Shaping a minibinder against a DUF159 protein

The target is a DUF159 family protein from Brevundimonas, or possibly one domain of it. Its binding site pairs an acidic helical stretch and the loop after it with a neighboring patch of leucines on strands.

Target sequence: MPFEWQDGRIPNDLGPKPSLKIRDLGLVVRLNGGRLVGSMSPWAWSAPNGKPVFNFRSEGRDFAGSDRVLILATGFYEHSTPRKPGVKLMDRFFFTMRDQPWHWIAGIVKDGCFSILTTEPGLDIAPFHKRSVVPLAPTDGVEWLTLSRDEAEIFAPLPENTLEVRVIRRDGIQRAADPAKPVPADEGGLLQGL

The starting minibinder, 90 residues long: MTDKEAIEKIKKLISLVKKEGDPKYDEHIAKLEELVEKLQDESIKSDPKKYHRAKAQVVSTAYRVSAKAPYNKEINKVLNELMEYYGKNL

Computed backbone of the complex, before any changes:
């Protein structure tokens, strides 16, 4: 993994969490002095009205002046309203990048907190959710950090079959176990192995 | 390091990576050769957006070469110097 931890600390939990909550700490990576530098940052900054901003729509915005970061993930969850009436639990889906043990998710930091960018879903996500995070292959993350490509190209929906979906819960019925994530010591090796 | 010295280091990187003889680097060599020309092109240098893009592309290309884990110590040294020089203003 070609990046360094900020202040030399290695976090105890380096994988995606089964359920991220506002102000949960996540690993963010930014370009600093030409090097990729990782640090822990709380999720969601506060809007002026006090409302948390944990997702940020990418459409119609220029990110050249933004504090651009990458979020390290082994996968991400999406939720949707169940089709069956009377079911209270949301449908729950887990997405991973095919043939990759991990991937980036594009984000920005404001006021020391990160938010995950959203865009229109590609074909892998559209059947399950109306918005998409911006997942990036391990070798593509630096293009977000530097804007070495146009933002429209970076935010374009991924080609079909780039992502795999695992249906965790549908219509109140558990369909698969929630993926267990390796303990951070094991994921620490993934951060070093690239 | 100066802009002129950085361009000479890109040329040095191209030469070193060509000596590796590994076709996995061919696309990166071609991109670096293009960027050497762009970074010296006055029409690009006078356009802040185009110049920023060219510098960003040096950094992203150096990162992609580094991600392919070259064993050559001098290649890795030059990659780090270029990422630092061009990356500090991105």
């Amino acid at each position: 993994m070609p990046f360094e931890w900020q202040d030399g600390r290695i976090p105890n939990d380096l994988g995606p969490k089964p359920s991220l909550k506002i102000r949960d700490l996540g690993l963010v990576v930014r370009l600093n002095g030409g090097r990729l530098v990782g640090s822990m940052s709380p999720w969601a900054w506060s809007a002026p009205n006090g409302k948390p901003v944990f997702n940020f729509r990418s459409e119609g915005r220029d990110f050249a002046g933004s504090d651009r970061v990458l979020i390290l993930a082994t996968g991400f969850y999406e939720h949707s309203t169940p089709r069956k009436p009377g079911v209270k639990l949301m449908d729950r889906f887990f997405f991973t990048m095919r043939d990759q043990p991990w991937h980036w998710i594009a984000g920005i930091v404001k006021d020391g907190c990160f938010s995950i960018l959203t865009t229109e879903p590609g074909l892998d996500i559209a059947p399950f959710h109306k918005r998409s995070v911006v997942p990036l292959a391990p070798t593509d993350g630096v293009e977000w950090l530097t804007l070495s490509r146009d933002e429209a190209e970076i935010f374009a929906p991924l080609p079909e079959n780039t992502l795999e979906v695992r249906v965790i819960r549908r219509d109140g019925i558990q369909r698969a176990a929630d993926p267990a994530k390796p303990v951070p010591a094991d994921e620490g090796g993934l951060l070093q192995g690239l | 390091m100066t802009d002129k010295e950085a361009i000479e280091k890109i040329k040095k990187l191209i030469s070193l990576v060509k000596k590796e003889g590994d076709p996995k680097y061919d696309e990166h060599i071609a991109k670096l050769e293009e960027l050497v020309e762009k970074l010296q092109d006055e029409s690009i240098k006078s356009d802040p957006k185009k110049y920023h893009r060219a510098k960003a592309q040096v950094v992203s290309t150096a990162y992609r070469v580094s991600a392919k884990a070259p064993y050559n110590k001098e290649i890795n040294k030059v990659l780090n110097e270029l990422m630092e020089y061009y990356g500090k203003n991105l």

Every structure here, and every effect on binding, comes from a computer prediction rather than a measurement.

The binder lays its fourth helix across the site, with one end near target residues T146 to D150 and the other near target L36 and T139 to E143. Each design mutates the best binder so far, which we call the template. Mutated positions always belong to the binder.

The first design changes S to R at position 60, where the serine hydrogen bonds to target S148. The predicted outcome is a large loss of affinity. The arginine lies against target V142, E143 and S148 and forms a salt bridge with E143, but the hydrogen bond is gone. A new charge pair apparently cannot replace a small, well-placed hydroxyl.

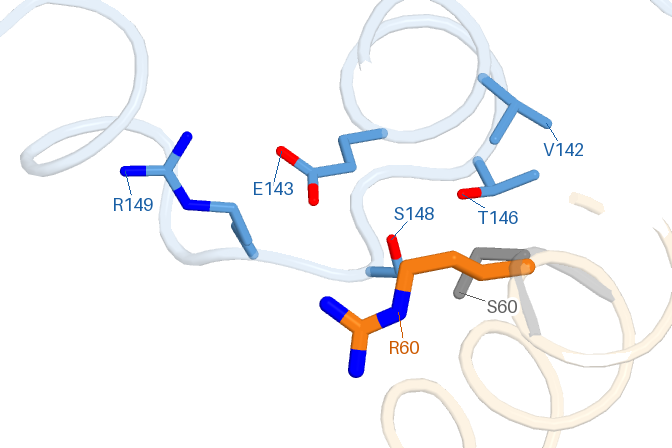
S to R at position 60, with the old side chain in gray, the new one in orange, and target residues including V142, E143 and S148 in blue. The close-ups each come from a single predicted structure, whose polar contacts are dashed; some don't hold up in repeat predictions, and the text doesn't count them.

Next is R to Y at position 64. The arginine makes salt bridges with target D140 and E143 and a hydrogen bond to the backbone of T139. Predicted binding is better than the template's, so Y64 is carried forward. The tyrosine rests on target V142 and E143 and hydrogen bonds to E143. Its ring probably helps by covering surface while the hydroxyl still offers the acid a partner.

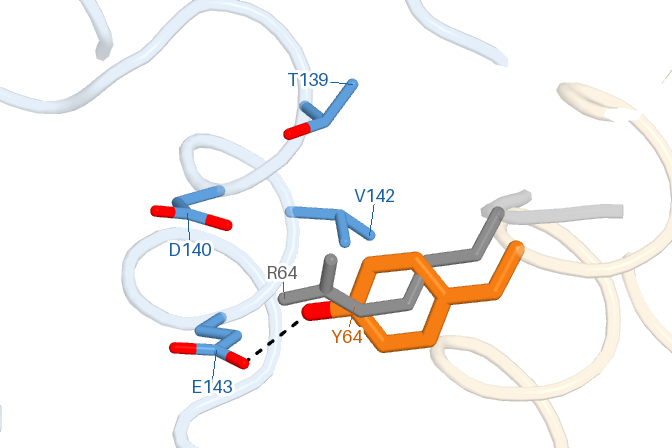
R to Y at position 64, beside target T139, D140, V142 and E143.

A to T at position 56 alters an alanine nestled against target T146 and S148. Modelled binding comes out far weaker than for the template, and the binder can no longer be placed with confidence. A likely explanation is that the space fits a methyl group but not a branched side chain.

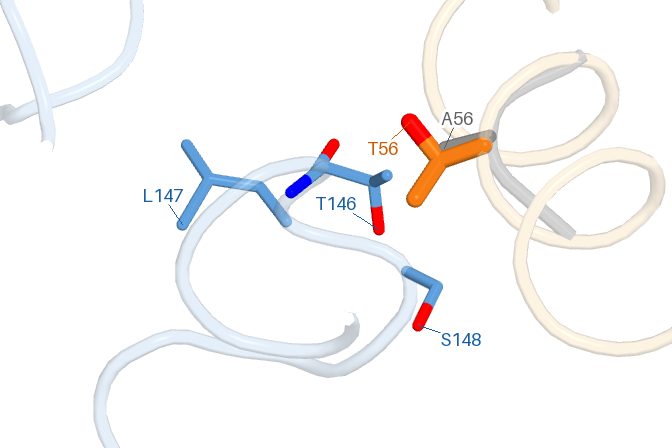
A to T at position 56, overlaid on the template's pose with target T146, L147 and S148.

R to D at position 53 reverses a charge. The arginine pairs with target D150, hydrogen bonds to the backbone of L147 and lies along S148 and R149. The prediction is a steep drop in affinity, with no reliable bound arrangement. Aspartate is much shorter, and target D150 would presumably repel it.

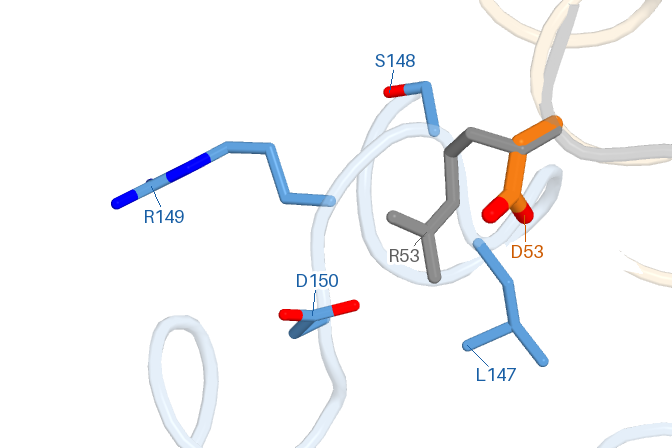
R to D at position 53, overlaid on the template's pose with target L147 through D150.

Y to I at position 63 replaces a ring that sits on target L36 and V142. Computed binding is worse than the template's. Isoleucine reaches the same residues, and binder Y64 gains a hydrogen bond to the target's T139 backbone. However, Y64 stops packing against target E143, and binder R53 loses its salt bridge. The smaller side chain may let the whole helix settle differently.

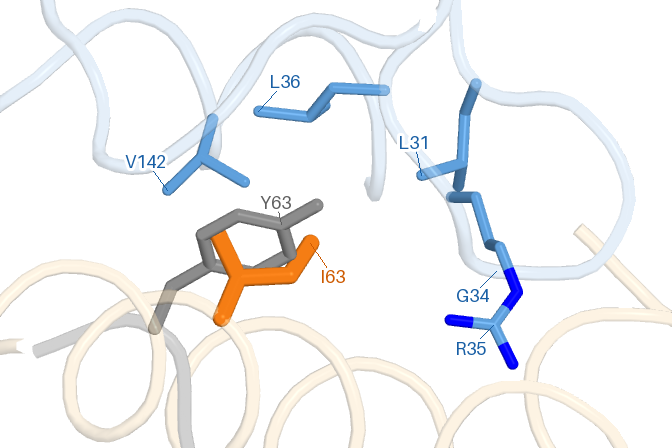
Y to I at position 63, among target L31, L36 and V142.

The next design combines A to S at position 56, Y to K at position 64 and G to L at position 87. The alanine touches target T146 and S148, the tyrosine touches V142 and E143, and the glycine, in the binder's fifth helix, has no consistent partner. Binding is predicted to come out weaker. S56 adds a hydrogen bond to the target's T146 backbone, K64 pairs with target E143 and L87 reaches target G33, while binder L90 leaves target T146. These plausible new contacts do not add up to a gain, and no one mutation can be blamed.

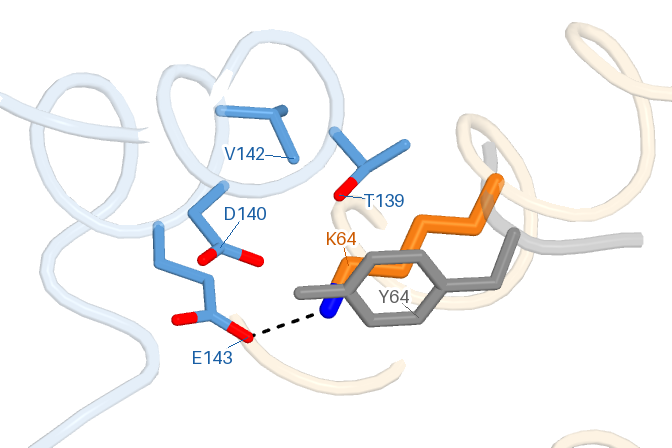
Y to K at position 64, facing target T139, D140, V142 and E143.

A to Q at position 56 returns to the alanine beside target T146 and S148. The predicted result is a large loss of affinity, and no dependable complex emerges. Glutamine is more flexible than threonine yet also fares badly, which suggests that size is the problem.

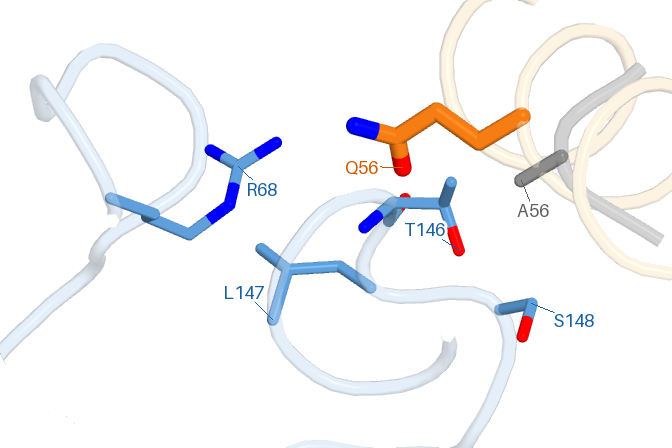
A to Q at position 56, near target R68, T146 and S148.

L to M at position 90 changes the binder's last residue, which leans on target T146. Expected binding is worse than the template's. Methionine keeps that contact, but binder R53 loses its salt bridge to target D150 and binder Y64 its packing against target E143. The local contacts do not explain these distant effects.

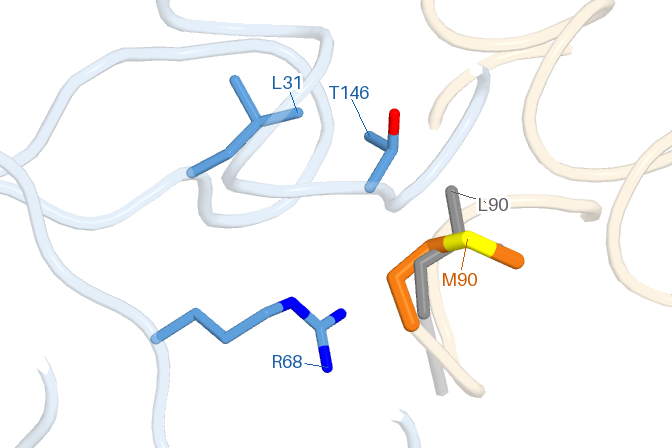
L to M at position 90, with target L31, R68 and T146.

Three mutations then arrive together: A to L at position 56, Y to F at position 63 and Y to E at position 64. The old residues touch target T146 and S148, L36 and V142, and V142 and E143, respectively. Modelled binding comes out much weaker, and the binder's placement is uncertain. Crowding by leucine and repulsion between glutamate and the target's acids are both possible causes.

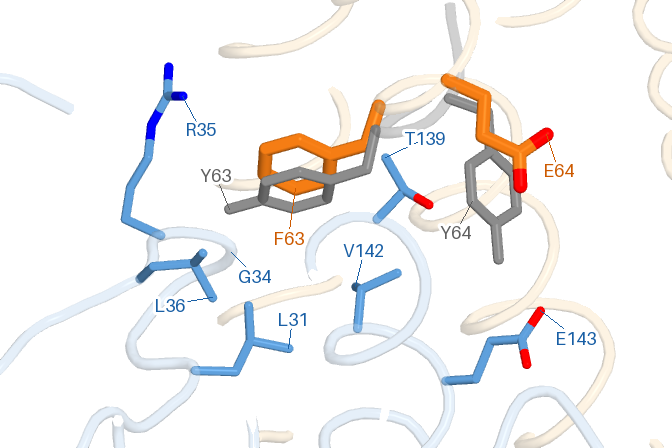
Y to F at position 63 and Y to E at position 64, overlaid on the template's pose with target L36, V142 and E143.

R to K at position 53 keeps the positive charge of the arginine that runs along target L147 to D150. The prediction is a loss of affinity. Lysine retains the salt bridge to target D150 but gives up the backbone hydrogen bond and the packing. In this template, arginine's broad tip seems to supply more than charge.

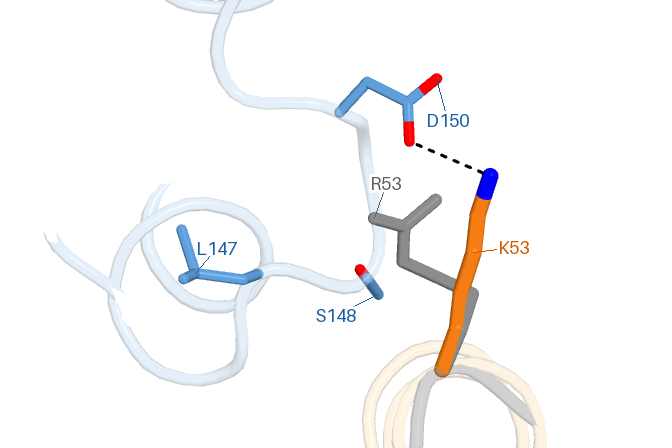
R to K at position 53, with the old binder overlaid on the new pose beside target L147, S148 and D150.

Another design makes Q to S at position 57, Y to L at position 63 and E to H at position 84. The glutamine hydrogen bonds to the backbone of target S148, the tyrosine covers L36 and V142, and the glutamate grazes G33 and G34. Predicted binding is far worse than the template's. L63 keeps the hydrophobic contacts and H84 stays peripheral, but S57 hardly reaches target S148, and binder R53 loses its hydrogen bond and salt bridge. A looser hold on that target loop may be responsible.

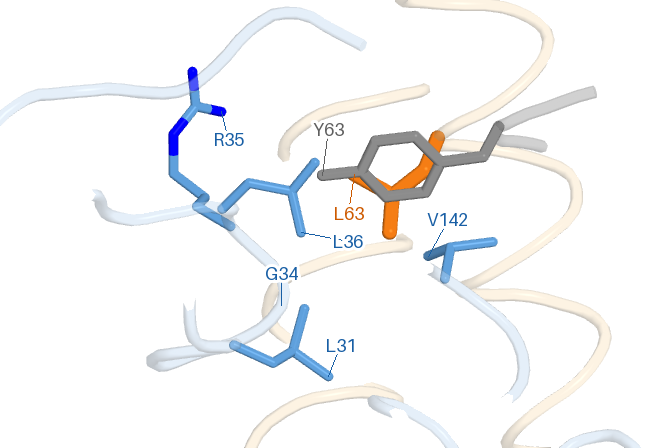
Y to L at position 63, among target L31, L36 and V142.

A to S at position 56 now comes with Y to T at position 64 and G to T at position 87. In the template, the alanine meets target T146 and S148, the tyrosine meets V142 and E143, and the glycine makes no lasting contact. Computed binding comes out far weaker, with no trustworthy structure to inspect. Losing the tyrosine ring may contribute, though its effect is not isolated.

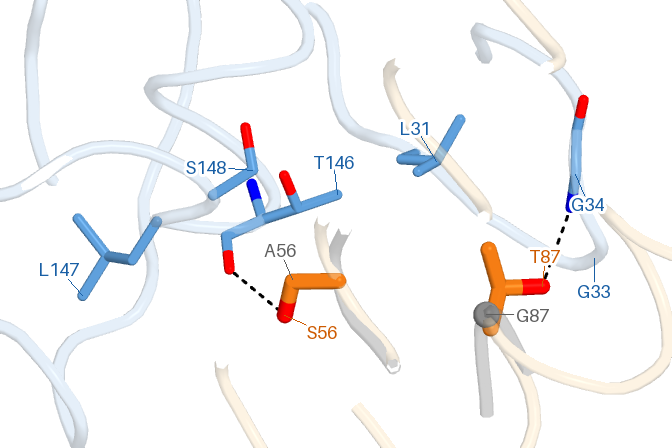
A to S at position 56 and G to T at position 87, with target G33, G34, T146 and S148.

S to M at position 60 swaps the hydroxyl that bonds to target S148 for a long nonpolar chain. The predicted outcome is a large loss of affinity, and the binder finds no convincing position. Together with the arginine result, this suggests a need for a small hydrogen bonding residue here.

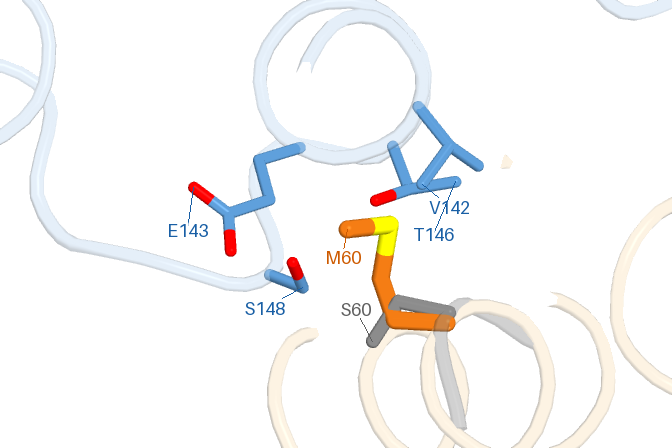
S to M at position 60, overlaid on the template's pose with target V142, E143, T146 and S148.

The following design has S to V at position 60, Y to F at position 63 and G to V at position 87. The serine bonds to target S148, the tyrosine rests on L36 and V142, and the glycine is largely free of the target. Modelled binding is much worse than the template's. V60 touches target V142 and E143, F63 keeps the ring's packing partners, and V87 reaches target L31. The serine's hydrogen bond disappears, as does the one from binder R53 to target L147, and the added nonpolar contact apparently cannot compensate.

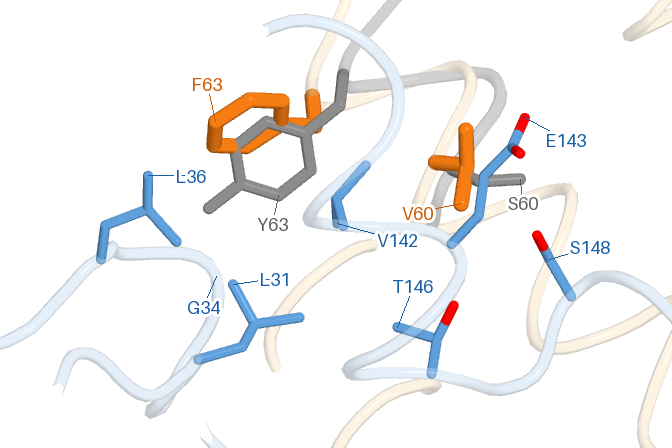
Y to F at position 63 and S to V at position 60, with target L36, V142, E143 and S148.

V to I at position 59 adds one carbon to a side chain that touches target T146. Predicted binding comes out stronger, and I59 joins Y64 in the template. The isoleucine keeps target T146 and extends to L31, while binder Y64 trades its contact with target V142 for a hydrogen bond to D140. The extra carbon probably fills spare room at the hydrophobic patch.

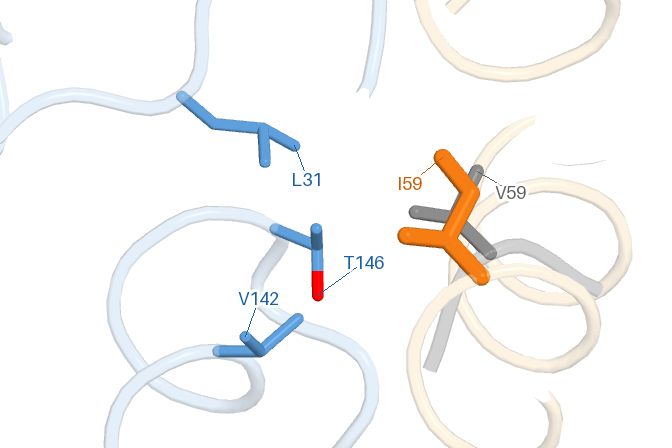
V to I at position 59, near target L31, V142 and T146.

Next come H to R at position 52, R to K at position 53 and M to K at position 83. The histidine hydrogen bonds to the backbone of target T146, the arginine spans L147 to D150, and the methionine skims G33 and G34. The prediction is a gain of affinity, and all three mutations are kept. R52 preserves the backbone bond despite lying near the target's positive R68, K53 holds only the salt bridge to target D150, and K83 remains marginal. Binder Y64 also gains packing against target D140. These contacts do not readily explain the gain, but since K53 alone was unfavorable earlier, its context seems to matter.

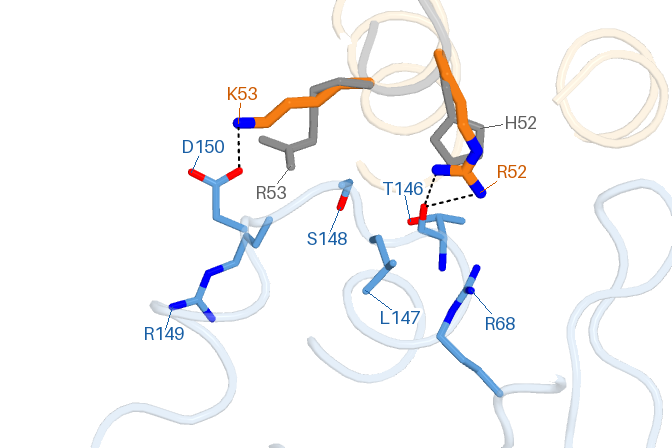
R to K at position 53 and H to R at position 52, with target R68, T146 and D150.

A to Q at position 56 is then combined with Y to E at position 63 and Y to N at position 64. The alanine still sits against target T146 and S148. Y63 now covers target L31, L36 and V142 and bonds to the G34 backbone, while Y64 engages target T139, D140 and E143. Expected binding is far worse than the template's, and the bound arrangement is unresolved. This glutamine was already damaging alone, and removing both rings probably adds to the cost.

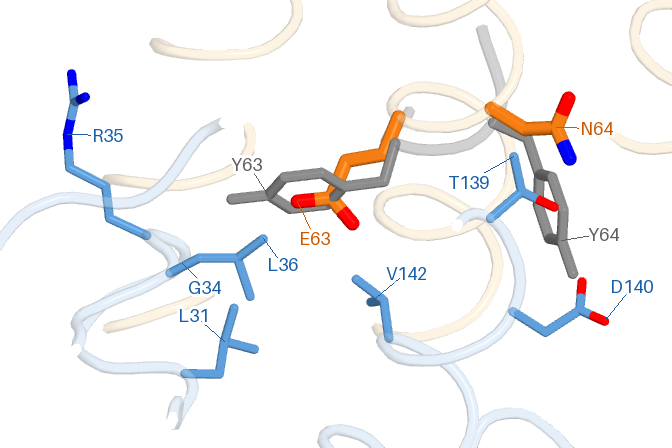
Y to N at position 64 and Y to E at position 63, overlaid on the template's pose with target L31, L36, D140 and V142.

A to G at position 67 removes a methyl group that only brushes target T139. Computed binding comes out weaker than for the template. Glycine makes the same glancing contact, so the cause may lie in its tendency to destabilize helices.

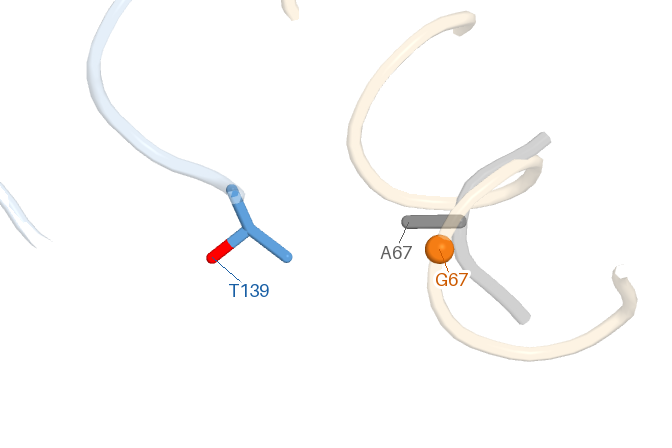
A to G at position 67, beside target T139.

The best design overall carries R52, K53, I59, Y64 and K83. It is predicted to bind far better than the starting binder, with a confidently modelled interface.

Final sequence: MTDKEAIEKIKKLISLVKKEGDPKYDEHIAKLEELVEKLQDESIKSDPKKYRKAKAQVISTAYYVSAKAPYNKEINKVLNELKEYYGKNL

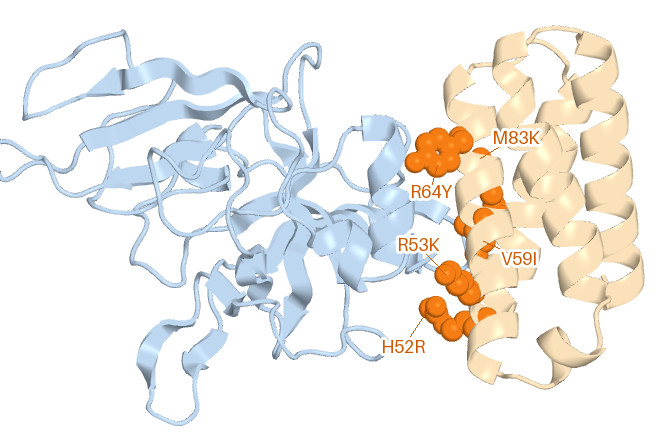
The final complex, with the target in pale blue, the binder in pale orange and the side chains that differ from the start as orange spheres.

For this target, the predictions favor a binder helix with small residues at the center of its face: alanine at 56 against target T146 and S148, and serine at 60 bonding to S148. Binder Q57 and R52 hold the nearby target backbone, and a positive residue at 53 pairs with target D150. Larger side chains suit the hydrophobic patch and the acidic helix, with isoleucine at 59, tyrosine at 63 over target L31, L36 and V142, and tyrosine at 64 bonding to target D140 and E143. At the edges, binder L90 rests on target T146 and binder E84 pairs with target R35.

The predictions argue against extra bulk at 56 or 60, a negative charge at 53, glycine at 67 and methionine at 90. Every design that gives up either tyrosine is also predicted to bind less well, although most of those carry other mutations too.